# Substitutions in an antibody Fv against a DUF3088 family protein

The target is a DUF3088 family protein from an unclassified Ensifer.

Target sequence: MTTQKLFLLTPGFEADGEKQFCPDCMLLEGVLAVFGQETAGLEVVRVPFAKPRKLLVDLVGEEHQSCPALVREVNGRLVAIDDPKQILAVLHEDFGIPTARGMA

Starting Fv, numbered sequentially along each chain: VH: EVQLQQPGPVLVKPGASVRMSCKASGYNIKNYFMNWVKQSHGKSLEWIGIISPAFGTIKYNQKFKGKATLTVDTSSSTAYMELNSLTSEDSAVYYCTRGVPSIYSKNGTSYWGQGTSVTVSS VL: DVVLTQTPLSLPVNIGDQASISCKSTKSLHLVEGISNLDWYLQKPGQSPQLLIYLASNRASGVPDRFSGSGSGTDFTLKISRVEAEDLGVYYCFQMNGDYTFGSGTKLEIK

Structure prediction before any mutation:
């Protein structure tokens, strides 16, 4: 299994003059908290809300820096999955977390 | 400007080992995949293996397992390939190359070293 | 192992002709999102290979628009709409599905 990197916005960032959070990133934070043993091999990188998100941009370019993003190597290419449903499906297949009810 | 620098020709004896370098400049070697490719004189290209420090990827063509060893020193921005137990069939030009890194690359291209010619003389 | 079969192996042309090179794979080269993981390289005499097309159909930086790639799955084509002298050399397809292999090459040369 190749190393995968999950990029999440740091919880509780400031945007538009107020504190906010990314709902999709928070969903994944909950998954990591509950299934931490299963996902122990997953590298999680938390990045600030402000662009450029250099750690992500360095891998997949400025046009693909939305979070959450699961960056993985697939047959010699980097692929970023930014749909939470697809991210959860990959985490199920690769790390064995339970399937997400109602998101298949 | 991205460049991959490889050493010039080497002459080695059968049974020896050779370690060749590929020095990368103009980008962060850690975040990319480095491939090694063999080309015997007048013949097609043969892929040897791929390495990426950031993703922990090391993969070899089955033909070269046990023959080639790939490493990267990120502090010196240099990839290495070692070939062991050399025979005349290992005489070839060896390239390092960095391909297009992601499926999202716009205006992507590959970068190749100029090749290191290895001659195994009995 | 994935085998890439290129046809023709030798392609004599006149300057200004259209050229077409086929690359067929024994296994599907589908990567993700409908993208096929097949690249095309040109090796001019005495030079390192250079990328022409990546992911089946994307022209690499600096490659003229007379080069185009098409196909998906197992069947791929490289076309040159009007051959120029600088296009002469050996063309290779390359795939990265599981193992990584080059095609045997197609030599484009003047009649």
């Amino acid at each position: 299994m190749t190393t995968q990197k999950l990029f999440l916005l740091t919880p509780g960032f400031e945007a538009d003059g107020e504190k906010q959070f990314c709902p999709d990133c928070m969903l994944l934070e909950g998954v990591l908290a509950v299934f931490g043993q299963e996902t122990a091999g997953l590298e999680v990188v938390r990045v600030p809300f402000a662009k450029p998100r250099k750690l992500l941009v360095d891998l997949v370019g400025e046009e693909h820096q939305s979070c959450p993003a699961l960056v993985r190597e697939v047959n010699g290419r980097l692929v970023a999955i930014d749909d939470p449903k697809q991210i959860l499906a990959v985490l199920h297949e690769d790390f064995g977390i339970p399937t997400a009810r109602g998101m298949a | 400007e991205v460049q991959l620098q490889q050493p010039g020709p080497v002459l080695v004896k059968p049974g020896a080992s050779v370690r060749m370098s590929c020095k990368a400049s103009g980008y962060n070697i850690k975040n990319y995949f480095m491939n090694w490719v063999k080309q015997s004189h007048g013949k097609s290209l043969e892929w040897i293996g791929i390495i990426s420090p950031a993703f922990g990827t090391i993969k070899y063509n089955q033909k070269f397992k046990g023959k080639a060893t790939l490493t990267v020193d990120t502090s010196s921005s240099t990839a290495y390939m070692e070939l062991n137990s050399l025979t005349s069939e290992d005489s070839a030009v060896y390239y390092c190359t960095r391909g297009v890194p992601s499926i999202y690359s716009k205006n992507g291209t590959s970068y190749w070293g100029q090749g290191t010619s290895v001659t195994v003389s009995s | 192992d994935v085998v890439l079969t290129q046809t023709p192996l030798s392609l004599p042309v006149n300057i200004g002709d259209q050229a077409s090179i086929s690359c067929k794979s024994t296994k599907s080269l589908h990567l993700v999102e409908g993208i096929s993981n097949l690249d095309w390289y040109l090796q001019k005499p005495g030079q390192s290979p250079q990328l022409l097309i990546y992911l089946a159909s994307n022209r690499a930086s600096g490659v003229p628009d007379r080069f185009s790639g098409s196909g998906s799955g197992t069947d791929f084509t490289l076309k040159i709409s009007r051959v120029e002298a600088e296009d002469l050399g050996v063309y290779y397809c390359f795939q990265m599905n599981g193992d990584y292999t080059f095609g045997s090459g197609t030599k484009l040369e003047i009649k």

Nothing here is measured: the structures are predictions, and every binding outcome is inferred from them.

## Heavy Val100→Phe

Heavy Val100→Phe is predicted to destabilize the complex, so the starting design remains the baseline. Valine's backbone hydrogen bond to target Arg77 gives way to packing against that residue. Some contacts appear elsewhere, but heavy Pro101 loses its main-chain bond with target Leu78, and heavy Ile103 leaves target Arg77. The ring probably disturbs the seating of CDR-H3.

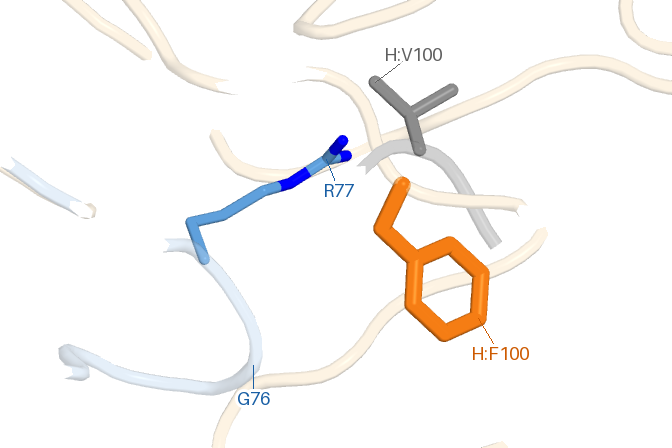
Heavy Val100→Phe, with the old side chain in gray, the new one in orange, and target Gly76 and Arg77 in blue. Each close-up shows one of several predicted models, with close polar atoms joined by dashes; a bond that most other predictions lack is treated as absent in the text.

## Heavy Ile103→Phe

Heavy Ile103→Phe is expected to reduce affinity sharply and is dropped. This CDR-H3 isoleucine lies against target Arg77 and Val79 while pairing its backbone with target Leu78. The mutant cannot be placed reliably, so a poor fit of the larger ring against this strand is only an inference.

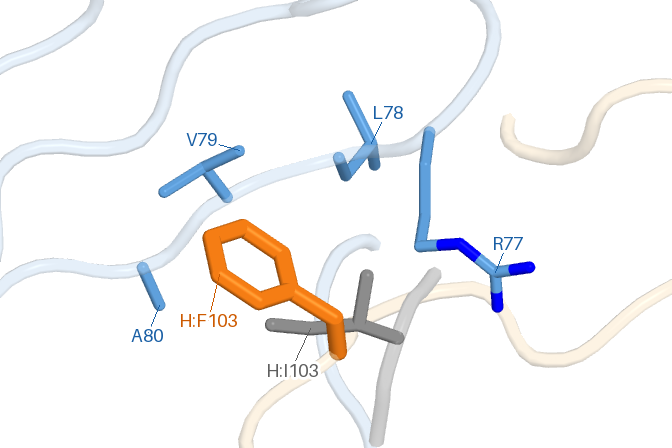
Heavy Ile103→Phe beside target Arg77, Leu78, Val79 and Ala80.

## Light Leu31→Val

Light Leu31→Val leaves predicted affinity about the same, and the baseline stands. From CDR-L1, leucine reaches target Val74, Asn75 and Arg77, whereas the shorter valine meets only Val74. The extra reach apparently contributes little.

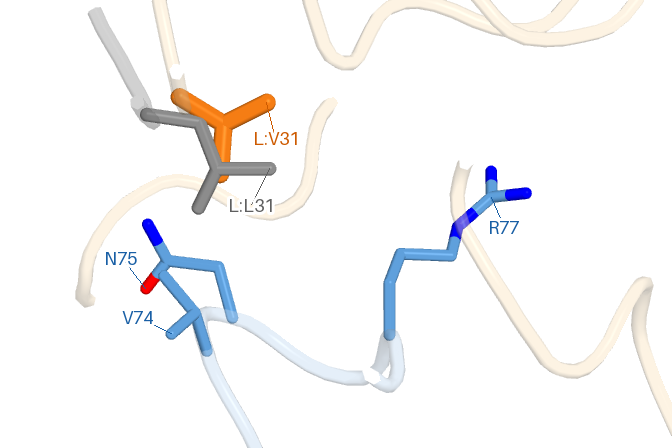
Light Leu31→Val with target Val74, Asn75 and Arg77.

## Light Gly98→Gln

No real change in affinity is expected from light Gly98→Gln, which is not kept. The CDR-L3 glycine forms a backbone hydrogen bond to target Asn75, while glutamine finds no lasting partner on the target. That bond seems dispensable.

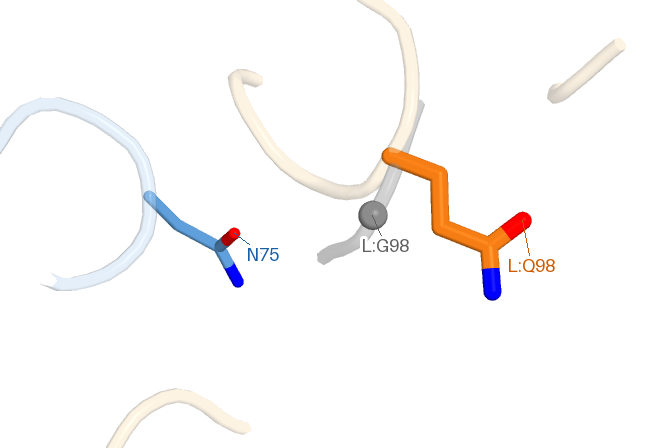
Light Gly98→Gln near target Asn75.

## Heavy Pro101→Lys

Heavy Pro101→Lys is predicted to stabilize the complex and becomes the baseline. Lysine preserves proline's main-chain bond with target Leu78, adds packing against target Leu59 and Leu78, and hydrogen-bonds to the backbone of target Asp58. Its long hydrocarbon stem suits the leucines, and its amine suits a carbonyl oxygen. These gains in CDR-H3 appear to outweigh the lost contact between heavy Phe55 and target Leu59.

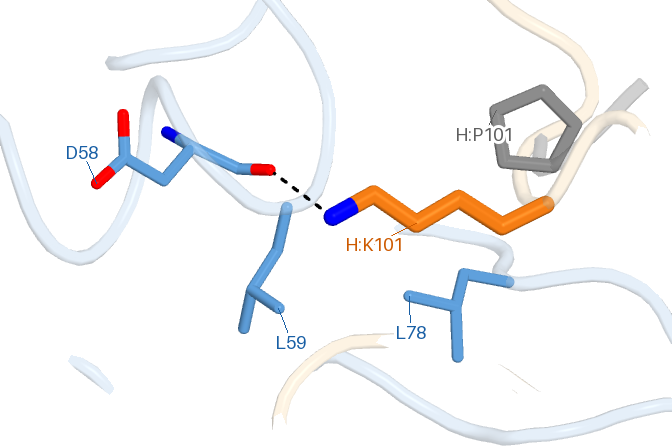
Heavy Pro101→Lys with target Asp58, Leu59 and Leu78.

## Heavy Lys106→Tyr

The heavy Lys106→Tyr mutant is expected to have reduced affinity, so lysine stays. Its salt bridge from CDR-H3 to target Glu63 disappears, and the neutral tyrosine makes no consistent contact in return. Losing the charge pair is the likely cost, even though heavy Phe55 regains target Leu59.

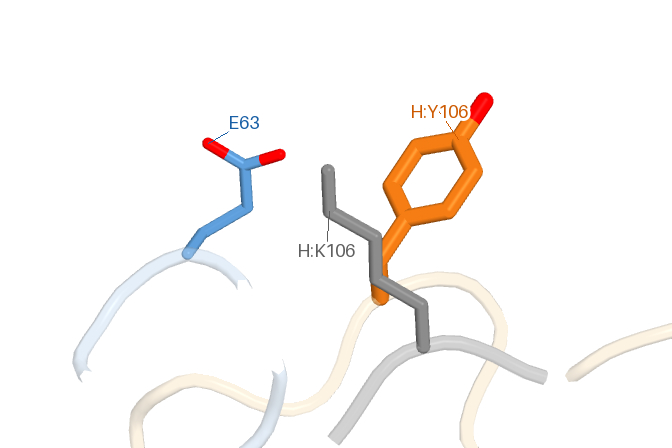
Heavy Lys106→Tyr near target Glu63.

## Heavy Asn31→Thr

With heavy Asn31→Thr, the predicted stability of the complex is essentially unchanged. Asparagine in CDR-H1 only grazes target Leu59, and threonine rests against neighboring Asp58 instead. This looks like an even trade along the target helix, and the baseline keeps asparagine.

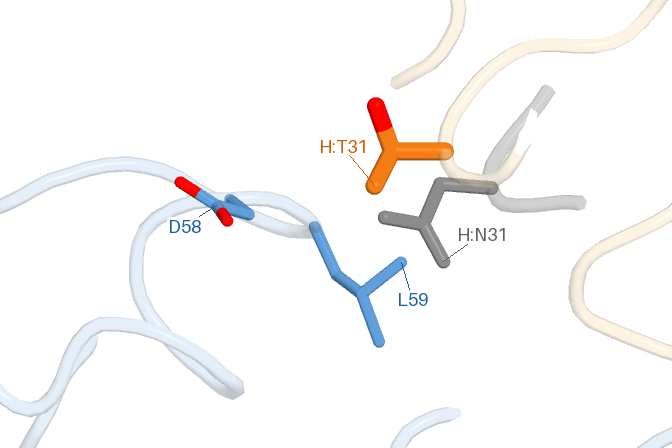
Heavy Asn31→Thr beside target Asp58 and Leu59.

## Light Leu55→Glu

Light Leu55→Glu is predicted to destabilize the complex severely and is discarded. The CDR-L2 leucine presses against target Arg77, but the mutant yields no trustworthy binding arrangement. Although glutamate might seem a natural partner for arginine, light Asp39 already fills that role. A second acid may remove useful nonpolar cover while crowding like charges together.

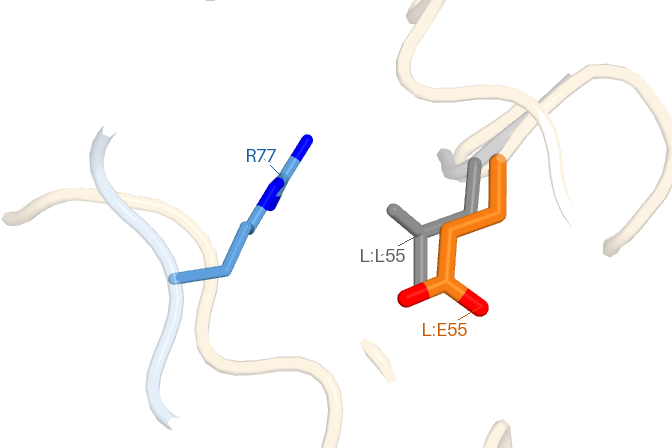
Light Leu55→Glu near target Arg77, with the mutant laid onto the earlier design's pose.

## Heavy Phe55→Val

A large reduction in affinity is expected from heavy Phe55→Val, so phenylalanine remains. The CDR-H2 ring spans target Thr3, Lys5 and Leu78, whereas valine merely brushes Thr3. Heavy Ala54 also loses its backbone hydrogen bond to target Lys5. Valine is probably too small to bridge the target's N-terminal segment and its Leu78 strand.

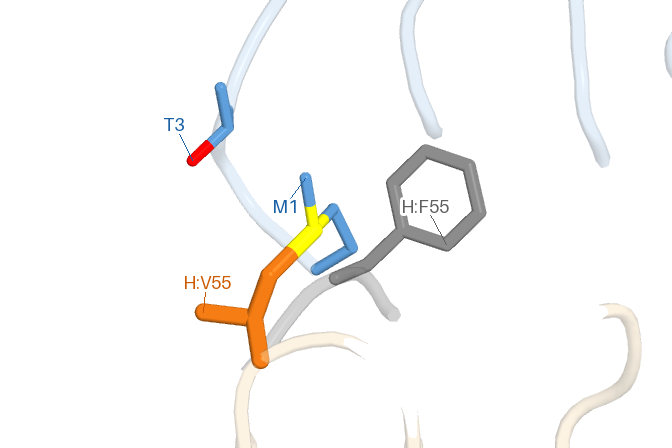
Heavy Phe55→Val near target Met1 and Thr3, with the old binder laid onto the new pose.

## Heavy Ser52→Phe

Heavy Ser52→Phe is expected to enhance affinity and joins heavy Lys101 in the baseline. The CDR-H2 serine has no persistent target contact, but phenylalanine reaches target Leu78. Nearby, heavy Phe55 recovers target Leu59, and heavy Thr57 meets target Glu73. The ring plausibly fills unused space beside a hydrophobic side chain and helps the loop settle.

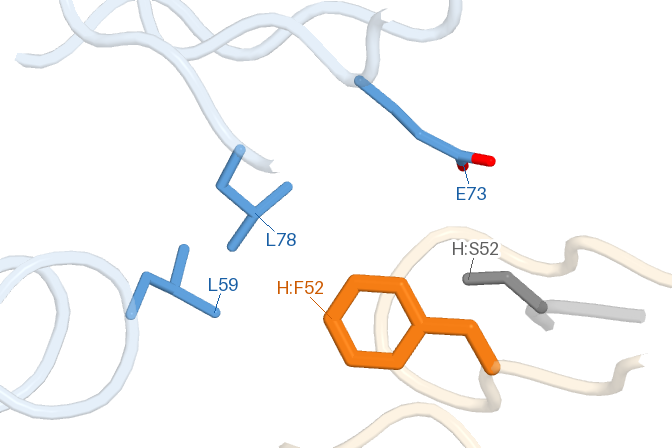
Heavy Ser52→Phe with target Leu59, Glu73 and Leu78.

## Heavy Tyr104→Phe

Heavy Tyr104→Phe is predicted to neither stabilize nor destabilize the complex, and it is not adopted. The CDR-H3 tyrosine touches target His64, Val79 and Ala80 and hydrogen-bonds to the Ala80 backbone. Phenylalanine loses the bond, keeps the packing and adds target Val60, suggesting that the hydroxyl offers little net benefit.

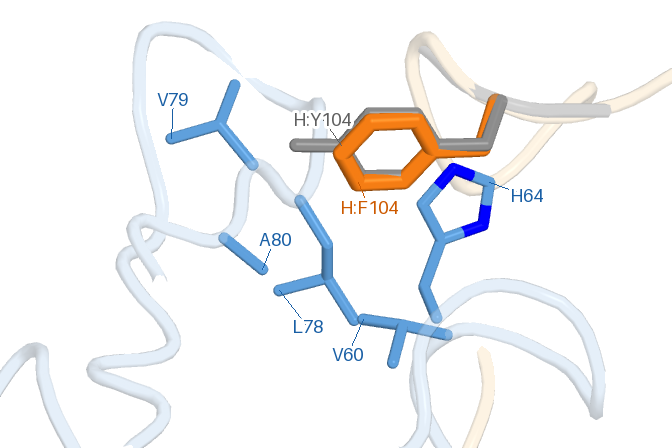
Heavy Tyr104→Phe among target Val60, His64, Val79 and Ala80.

## Heavy Tyr104→Ala

Expected affinity also holds steady with heavy Tyr104→Ala, leaving the baseline as it is. Of tyrosine's contacts, alanine retains only a faint one with target His64, and heavy Ser102 loses touch with target Leu78. The contacts do not explain why so much can be removed at so little cost.

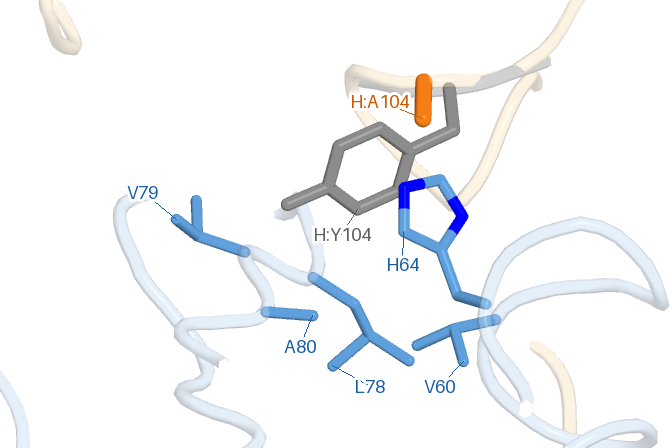
Heavy Tyr104→Ala among target Val60, His64, Val79 and Ala80.

## Heavy Val100→Ile

Heavy Val100→Ile has no appreciable effect on predicted stability and is not carried forward. The backbone hydrogen bond to target Arg77 survives, and heavy Tyr104 picks up target Val60. Unlike phenylalanine, isoleucine shares valine's branched aliphatic shape, which may be why the loop accepts it.

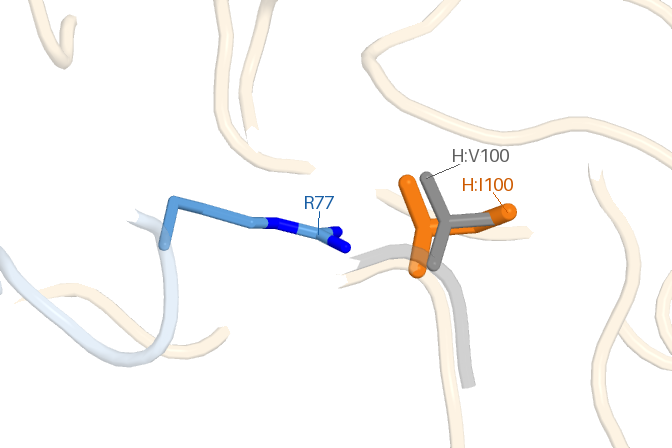
Heavy Val100→Ile beside target Arg77.

## Light Asp39→Lys

Light Asp39→Lys is expected to reduce affinity drastically, and aspartate is retained. This CDR-L1 acid forms a salt bridge with target Arg77. The mutant's placement is too uncertain to read contacts from, but reversing the charge presumably turns attraction into repulsion.

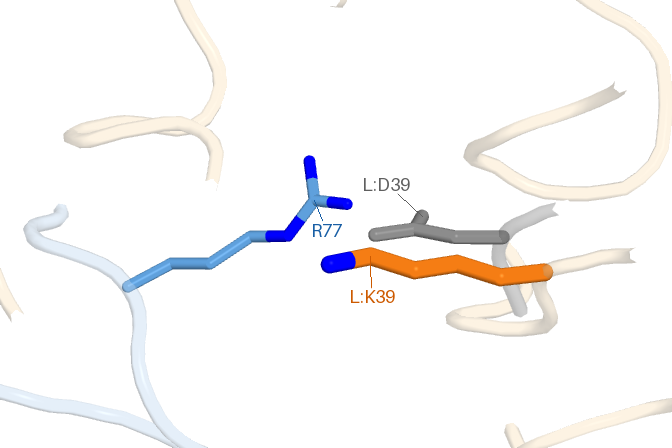
Light Asp39→Lys with target Arg77.

## Heavy Ser102→Phe

Heavy Ser102→Phe is predicted to stabilize the complex greatly and enters the baseline alongside heavy Phe52 and Lys101. Serine touches only target Leu78, while the ring extends from CDR-H3 across target Val60, His64, Leu78, Val79 and Ala80. Heavy Tyr104 gives up its packing with target Val79 and Ala80, as well as its hydrogen bond. This largely nonpolar patch seems to be covered more effectively from heavy position 102.

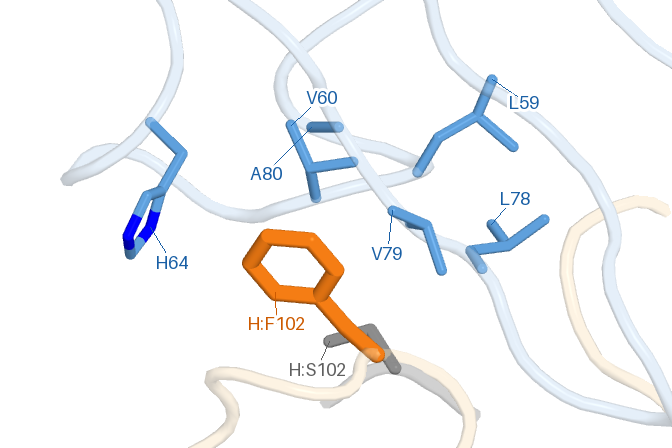
Heavy Ser102→Phe among target Val60, His64, Leu78, Val79 and Ala80.

## Light Tyr100→Gly

The light Tyr100→Gly mutant roughly matches the baseline in expected affinity and is set aside. The CDR-L3 tyrosine hydrogen-bonds to the backbone of target Gly76, whereas glycine has no sustained contact. Light Met96 also shifts from target Arg77 to Asn75. Hydrogen bonding to this target loop again appears to matter little.

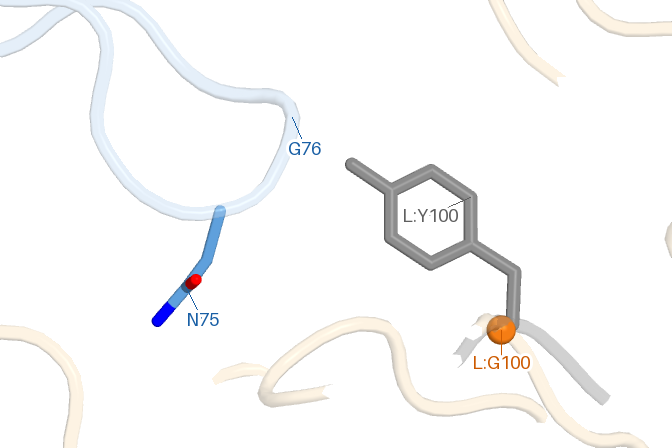
Light Tyr100→Gly near target Asn75 and Gly76.

## Light Asn97→Ser

Light Asn97→Ser is predicted to be neutral for stability, so asparagine stays. Its hydrogen bond from CDR-L3 to target Asn75 dwindles to a glancing contact. Meanwhile, light Tyr100 leans against target Asn75, and heavy Lys106 regains a salt bridge with target Glu63 that the current baseline lacks. These additions may offset the loss.

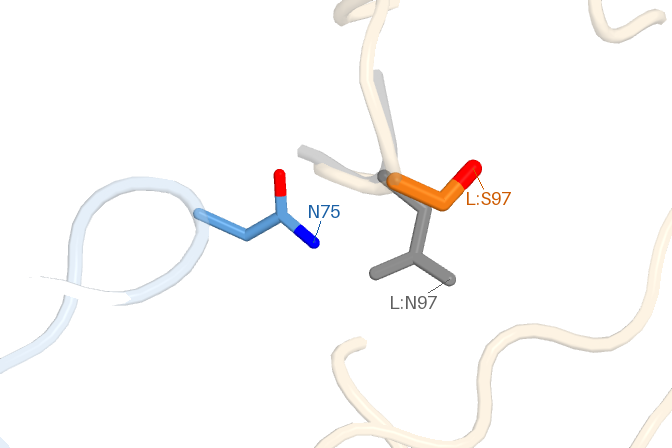
Light Asn97→Ser beside target Asn75.

## Heavy Tyr104→Phe with heavy Phe102 present

On this baseline, heavy Tyr104→Phe again leaves expected affinity about level and is not kept. Either ring now contacts only target His64. With heavy Phe102 covering the neighboring patch, the hydroxyl has no evident job at the interface.

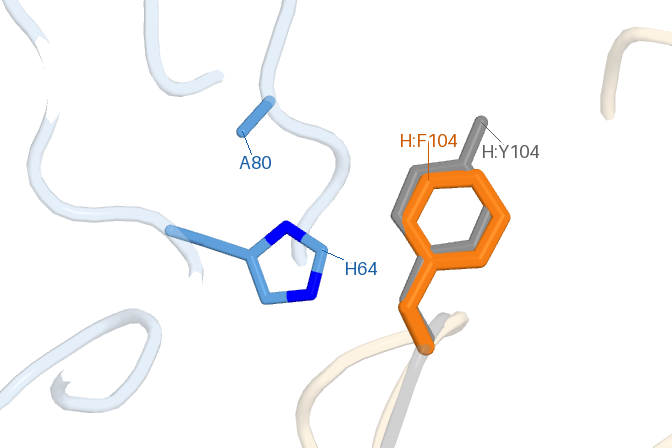
Heavy Tyr104→Phe with target His64 and Ala80.

## Heavy Ser52→Phe + Pro101→Lys + Ser102→Phe

The best design combines heavy Ser52→Phe + Pro101→Lys + Ser102→Phe with the original light chain. Together these substitutions are expected to enhance affinity greatly over the start, and the interface is modelled with confidence.

Final Fv: VH: EVQLQQPGPVLVKPGASVRMSCKASGYNIKNYFMNWVKQSHGKSLEWIGIIFPAFGTIKYNQKFKGKATLTVDTSSSTAYMELNSLTSEDSAVYYCTRGVKFIYSKNGTSYWGQGTSVTVSS VL: DVVLTQTPLSLPVNIGDQASISCKSTKSLHLVEGISNLDWYLQKPGQSPQLLIYLASNRASGVPDRFSGSGSGTDFTLKISRVEAEDLGVYYCFQMNGDYTFGSGTKLEIK

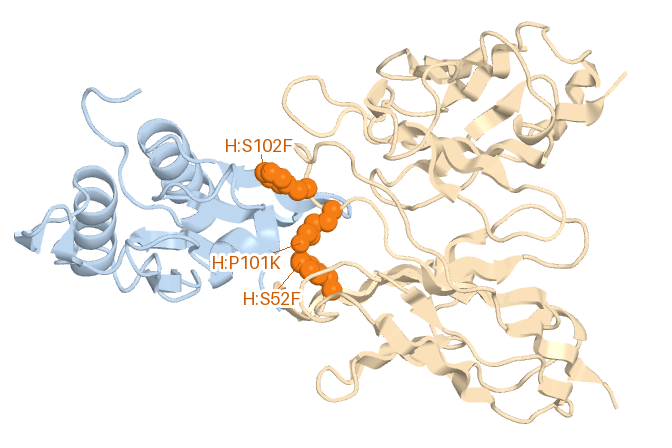
The whole final complex, with the target in pale blue, the binder in pale orange and the side chains of heavy Ser52→Phe + Pro101→Lys + Ser102→Phe as orange spheres.

## What this target wants from a binder

The predictions favor a binder built around the target strand from Arg77 to Ala80. Every retained substitution adds nonpolar contact at or around target Leu78. Phenylalanine suits heavy position 52 and especially 102, while lysine at heavy 101 combines packing with hydrogen bonding to the backbone of the target helix. Heavy positions 101 and 103 also pair their backbones with the strand.

Target Arg77 appears to need both an acidic partner, light Asp39, and a nonpolar neighbor, light Leu55. The predictions also favor a large ring at heavy 55, branched aliphatic side chains at heavy 100 and 103, and lysine over tyrosine at heavy 106, although that salt bridge comes and goes. Heavy 31 and 104 and light 31, 97, 98 and 100 each tolerate the substitutions tried, without predicted gain.

The changes to avoid, by these predictions, are phenylalanine at heavy 100 or 103, a small side chain at heavy 55, a positive charge at light 39 and an acid at light 55. Aromatic bulk is favored where a small residue appears to leave hydrophobic target surface uncovered, and disfavored at the tested positions whose backbones already hold the strand.